The target is a response regulator transcription factor from Reichenbachiellaceae.

Target sequence: MHNSLTKRENQVLKLILAEMSNAAIAEQLEISEKTVESHRKSIYLKTGTKTIVGLVKFVIQSKIIRIN

Starting minibinder: MSARERQQLVLIIMRVISKELKRKIRALGGRGPRAERIKGQLRMVRAAIRANEAAPETSAAEDERALAMLLAIIEALE

Computed backbone of the complex, before any changes:
Amino acid sequence: MHNSLTKRENQVLKLILAEMSNAAIAEQLEISEKTVESHRKSIYLKTGTKTIVGLVKFVIQSKIIRIN
Amino acid sequence: MSARERQQLVLIIMRVISKELKRKIRALGGRGPRAERIKGQLRMVRAAIRANEAAPETSAAEDERALAMLLAIIEALE
């Protein structure tokens, strides 16, 4: 996937924004913490941001589609 | 996305922005015209959070207005 997030990455992104720990995300999604960390890394790489505010801006501009 | 899912996402975003505004106020030492402006923005976001939490379901128009407000706040922080 180029600049788009996978379905799983979108799930993890929402939980990151909700400020859940890696352990809590892992438990909720029934995956390992290692897998959560891999998803985090991929999300930041694909969105081109290093901050949670950048992730929020990405979400507003790409997913909650029409602000016109 | 369903209306309920959209409302939940908007609420999550509001909480992220609220925390960022608090962090910025602390970084400014809580003083000066920029800090006072950010305190006003924080007050607006907190009121929007309470309204969102009290509503059984928000409309698309309400959510769009909230996101526009939040985006404007983000851009003002940059």

All structures and binding effects described here are computed, and none has been measured.

The first candidate is L9M, in binder helix 1, where the leucine rests against target I64. The prediction for this variant is no gain, no loss. M9 lies against target K14 and I65 instead, while binder I12 loses target A18. One flexible hydrophobic side chain seems to stand in for another, and the starting design remains the parent sequence.

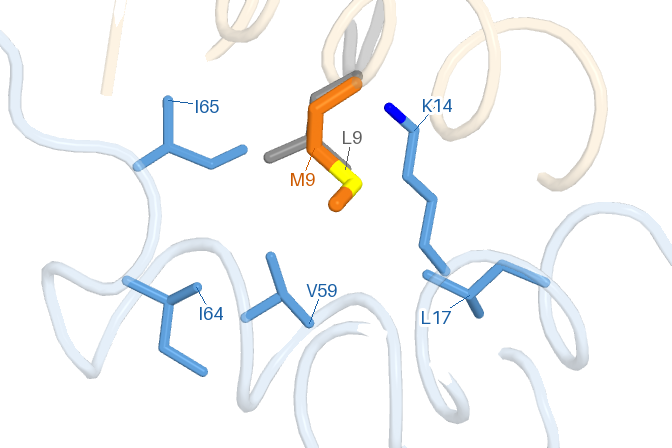
L9M with target K14, L17, V59, I64 and I65, showing the old side chain in gray, the new one in orange and target residues in blue. The close-ups each come from a single predicted structure, whose polar contacts are dashed; the text goes by what most predictions agree on, which may be fewer bonds.

L71F changes a helix 3 leucine that contacts target K57. Computed binding to the target is essentially unaltered. F71 also reaches target I60 and Q61, and binder E75 gains a salt bridge to target K57. Target V56 meets binder I74 but loses binder I13. These shifts may offset one another, and the change is not kept.

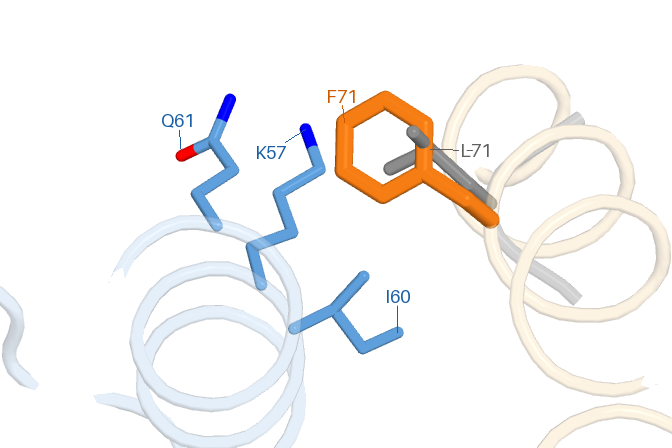
L71F with target K57, I60 and Q61.

V10A+I12F+L67V+L71F spans helices 1 and 3. In the parent sequence, V10 grazes target I64, I12 covers target L17 and A18, L67 meets target I60 and I64, and L71 meets target K57. This binder is a weaker predicted hit than its parent and is discarded. F12 adds target K14, but V67 shifts to target I67 and F71 holds only target Q61, while binder V16 loses target I52. Poorer coverage of the hydrophobic surface is a plausible cause, though no single change can be blamed.

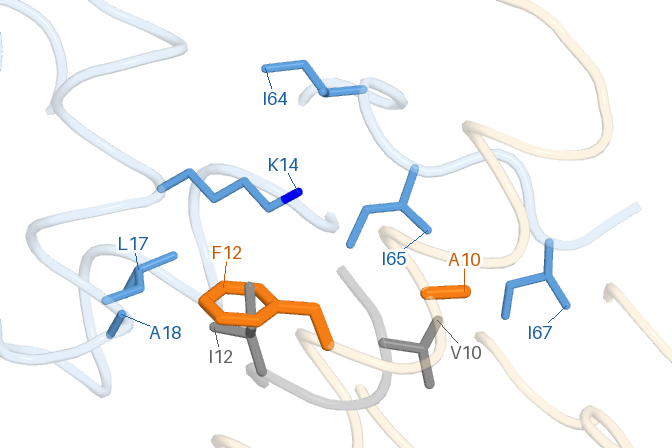
I12F and V10A with target K14, L17, A18, I64, I65 and I67.

Next is I12Q+V16Y+K19R+I74F. In helix 1, I12 touches target L17 and A18, V16 sits among target L17, I52 and V56, and K19 pairs with target E19. In helix 3, I74 touches target V53. The modelled binding call is a loss, so the parent sequence stands. R19 keeps the salt bridge and hydrogen-bonds to the backbone of target L17, and F74 spreads onto target V56 and K57. However, Q12 leaves target A18, Y16 leaves target L17, and binder E20 and L71 lose their packing. The aromatic rings may be too bulky for a close fit.

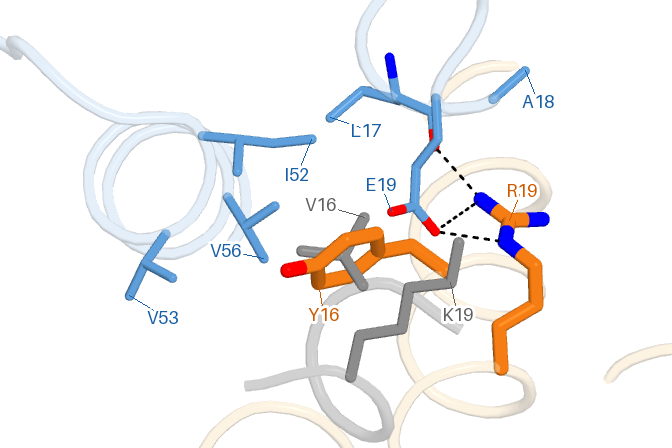
V16Y and K19R with target L17, A18, E19, I52, V53 and V56.

R6W replaces a helix 1 arginine that has no stable contact with the target. Built from the parent sequence, this variant is expected to be the weaker binder and is set aside. W6 leans on target K63, and binder I17 and I74 gain target V56 and K57, respectively. These added contacts do not explain the loss.

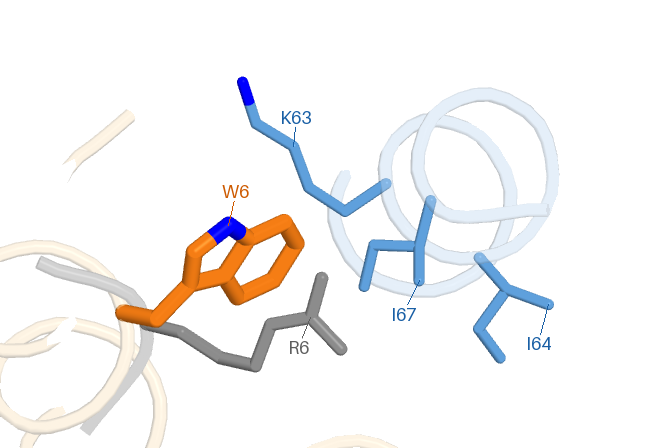
R6W with target K63, I64 and I67.

L77N alters a leucine near the end of helix 3, also without a lasting target contact. My guess from the prediction is that L77N strengthens binding. N77 stays off the interface too, but binder I17 now meets target V56. The effect is probably indirect, perhaps through a small adjustment in how the helices sit. This candidate becomes the parent sequence.

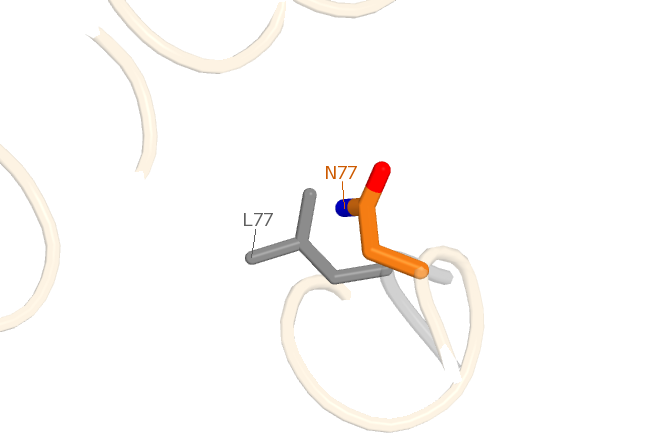
L77N, with no target residue near enough to be drawn.

L9Q+I12V+E20T+L71S follows. In the current parent, L9 contacts target I65, I12 target L17 and A18, E20 target V53, and L71 target K57 and I60. This variant is one to drop, as it is predicted to bind far worse. Q9 and T20 keep their partners, but V12 loses target A18 and S71 only brushes target I60. Smaller or more polar side chains likely bury less hydrophobic surface, although their separate effects are unknown.

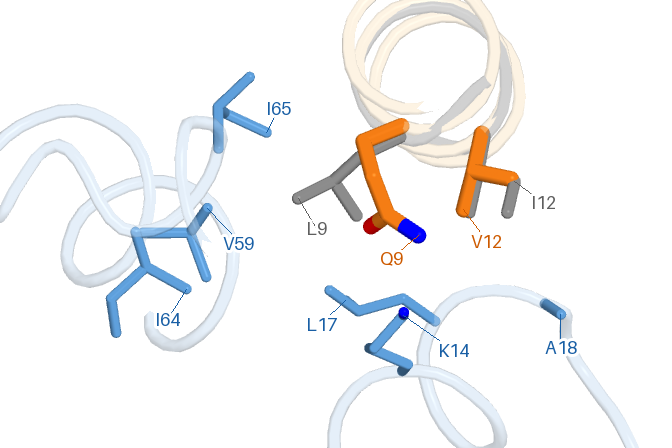
L9Q and I12V with target K14, L17, A18, V59, I64 and I65.

I13M changes a helix 1 isoleucine lying against target V56 and I60. Computed for I13M is tighter binding to the target. M13 settles among target L17, V56 and V59, while binder M1 gains target I65 and binder I74 gains target V56. The longer, unbranched methionine probably follows this hydrophobic surface more closely than isoleucine can. I13M joins L77N in the parent sequence.

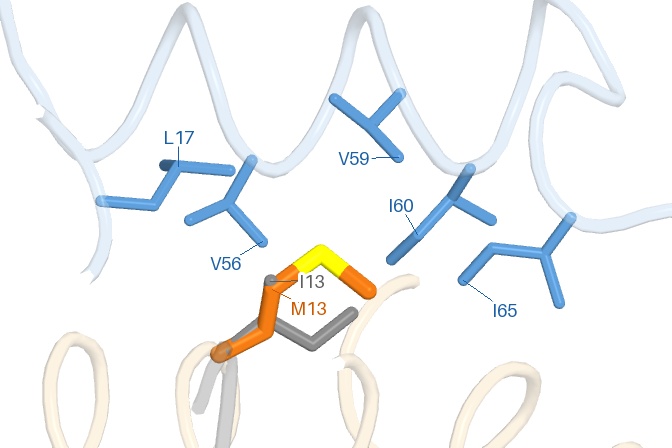
I13M with target L17, V56, V59, I60 and I65.

K19G removes the helix 1 side chain that forms a salt bridge with target E19. The resulting binder is modelled as a hit comparable to its parent. G19 has no persistent target contact, suggesting that the bridge contributes little, as is common for ion pairs exposed to water. The parent keeps K19.

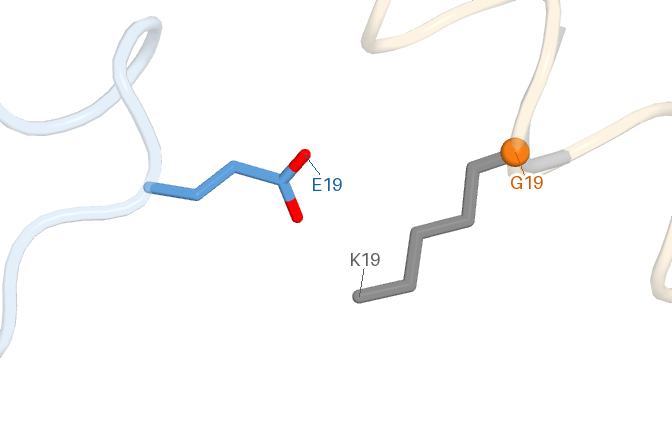
K19G with target E19.

I12N+V16I+E64F+E75N again involves both contact helices. In helix 1, I12 touches target L17 and A18, and V16 touches target I52 and V56. In helix 3, E64 rests on target I67 and E75 skims target K57 and Q61. The predicted binding call is a gain, and all four changes enter the parent sequence. N12 and F64 retain the earlier partners, I16 extends to target L17 and E19, and N75 hydrogen-bonds to target K57. Binder L9 also gains target L17, while binder M1 releases target I65. Fuller packing around L17 and the new hydrogen bond could both help, but the credit belongs to the set.

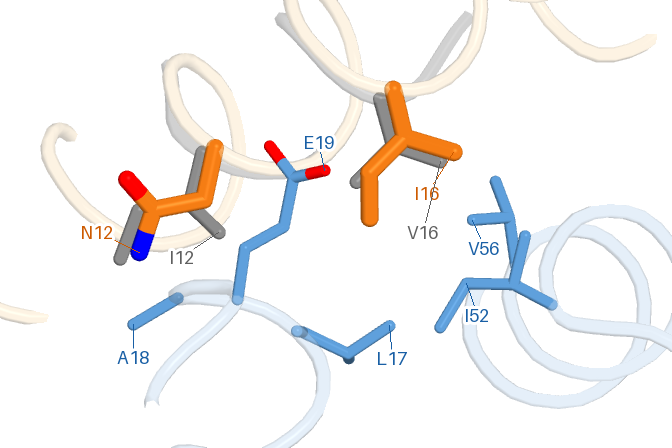
V16I and I12N with target L17, A18, E19, I52 and V56.

In N12D+K22E+F64E+A66S, the outgoing N12 contacts target L17 and A18, and F64 contacts target I67. Binder K22 in helix 1 and A66 in helix 3 have no regular target partner. Relative to the parent sequence, the variant is computed to be neither stronger nor weaker, and it is not adopted. D12 keeps only target A18, E22 and S66 stay clear, and binder positions 60 and 64 both lose target I67. Packing on that loop residue appears dispensable here.

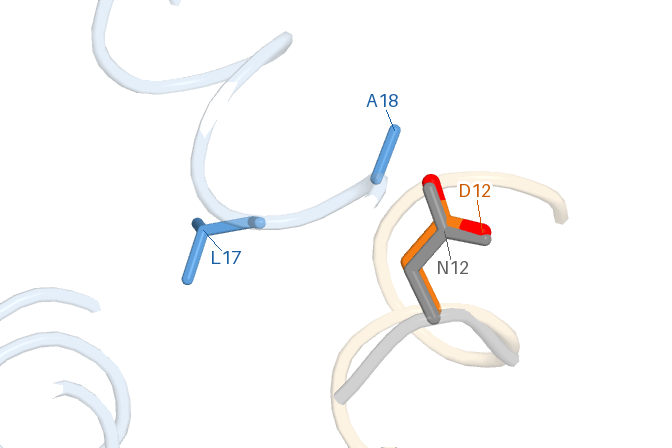
N12D with target L17 and A18.

L9M returns in a background where the leucine touches target L17 and I65. Going by the prediction, my guess is that it leaves binding unchanged. M9 makes only glancing contact with target K14, L17 and V59. The position seems to tolerate either side chain in both backgrounds, and L9 stays.

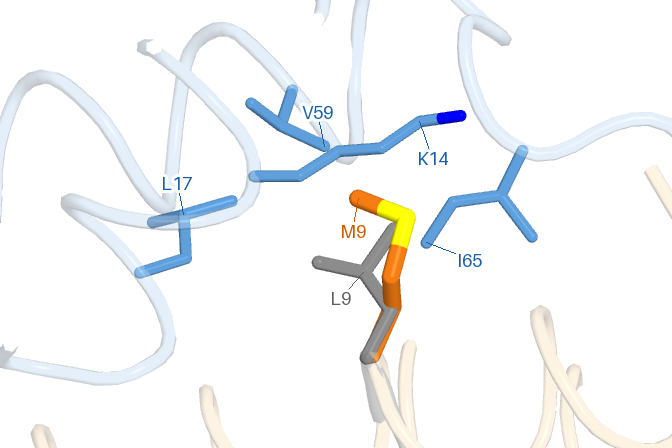
L9M with target K14, L17, V59 and I65.

M13L+F64W+L70Y+E78Q replaces M13, which lies on target L17, V56 and V59, and F64, which lies on target I67. It also changes helix 3 residue L70, lightly touching target I60, and the terminal E78, salt-bridged to target K57. The variant is expected to bind worse and is dropped. L13 misses target V59, W64 moves to target K63, Y70 has no settled contact, and neutral Q78 loses the salt bridge. Binder R6, I17 and L67 shed contacts as well. The shorter reach at 13 and the missing charge at 78 are plausible contributors, but neither is tested alone.

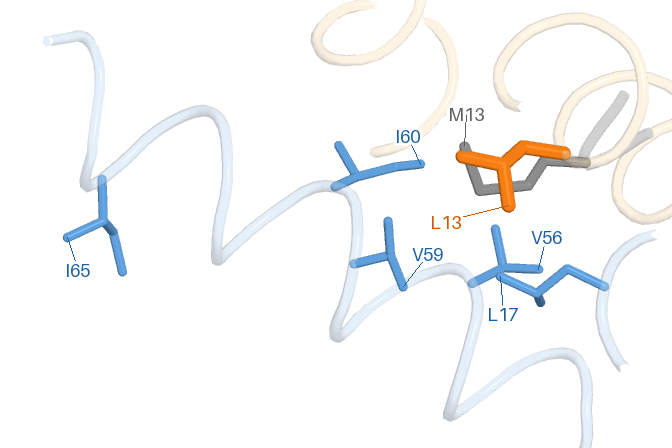
M13L with target L17, V56, V59, I60 and I65.

N12D by itself puts a negative charge where the asparagine meets target L17 and A18. Computed binding is about the same, and the parent retains N12. Again D12 touches only target A18 and binder A60 loses target I67. This agrees with the earlier combination and suggests that position 12 can accept a charge, perhaps because it is partly exposed.

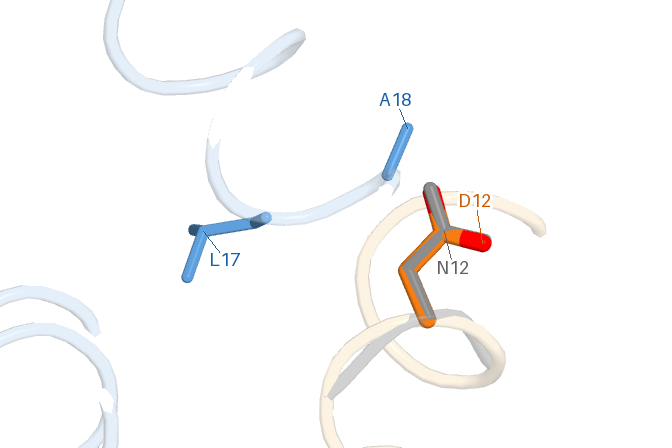
N12D with target L17 and A18.

M13W places an indole ring where the methionine contacts target L17, V56 and V59. This binder is a weaker predicted hit than the parent sequence and is not kept. W13 holds those partners and adds target I60 and K63, but binder R6 loses target I65 and binder L9 loses target L17 and I65. The large ring may prop the first part of helix 1 away from the target, outweighing its own extra contacts.

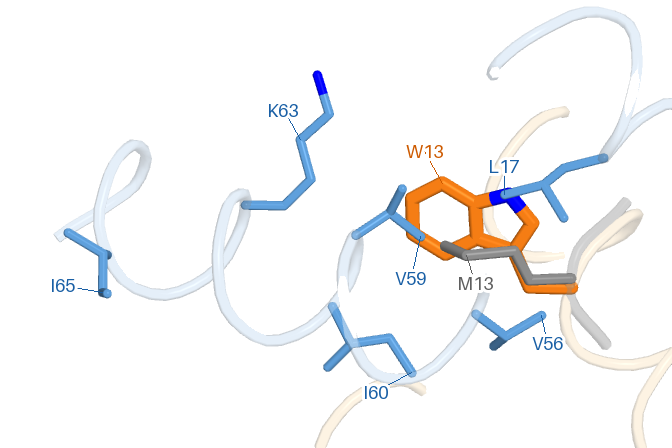
M13W with target L17, V56, V59, I60, K63 and I65.

M13Y+I16H+L70W+I74R changes four hydrophobic residues. M13 contacts target L17, V56 and V59, and I16 contacts target L17, E19, I52 and V56. L70 grazes target I60, and I74 rests on target V53 and K57. The modelled binding call is a large loss, and the candidate is rejected. No reliable bound arrangement emerges, so new contacts cannot be assigned. Bulky, more polar groups probably fit the hydrophobic patch poorly, and R74 may repel target K57.

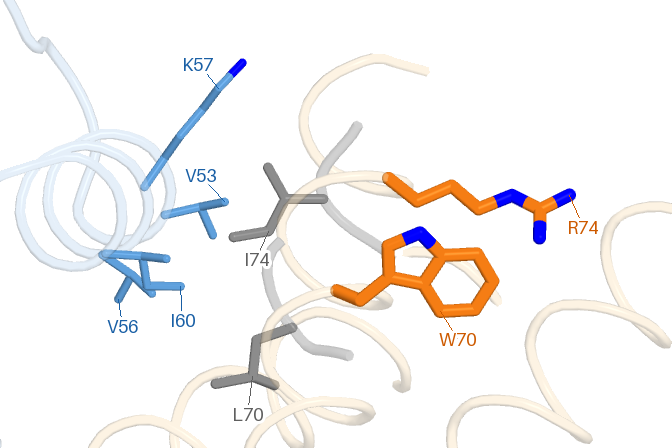
L70W and I74R laid onto the parent's pose, with target V53, V56, K57 and I60.

The best design overall carries I12N+I13M+V16I+E64F+E75N+L77N. It is predicted to bind far better than the start, and its interface is modelled with confidence.

Final sequence: MSARERQQLVLNMMRIISKELKRKIRALGGRGPRAERIKGQLRMVRAAIRANEAAPETSAAEDFRALAMLLAIINANE

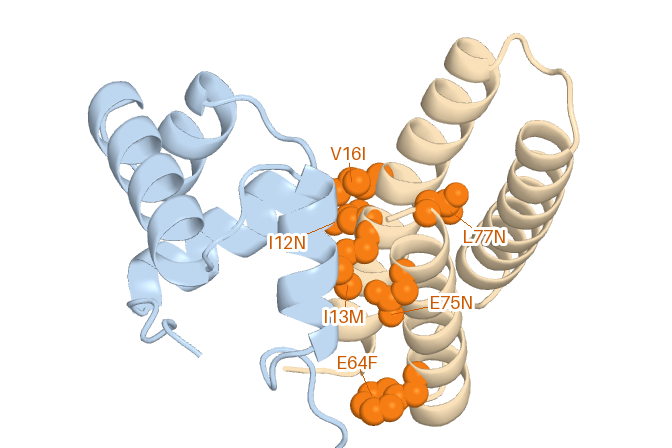
The final complex, with the target in pale blue, the binder in pale orange and side chains that differ from the start as orange spheres.

The predictions favor a binder that covers the target's hydrophobic patch of L17, I52, V53, V56, V59 and I60 with medium-sized, nonaromatic side chains. On binder helix 1, methionine is the best residue tried at 13, accompanied by isoleucines at 16 and 17 and leucine or methionine at 9. On binder helix 3, L67, L71 and I74 continue the packing, while N75 and E78 offer target K57 a hydrogen bond and an opposite charge. Away from the interface, asparagine is favored over leucine at binder position 77.

There is latitude at binder position 12, which takes asparagine or aspartate, and at 19 and 64, whose contacts appear optional. The predictions argue against tryptophan at 6 or 13. They also disfavor combinations that put aromatic rings at 16, shrink the leucines at 67 or 71, or place a positive charge at 74, although those changes are seen only alongside others. Overall, they favor side chains that fit the patch while letting their neighbors stay in contact.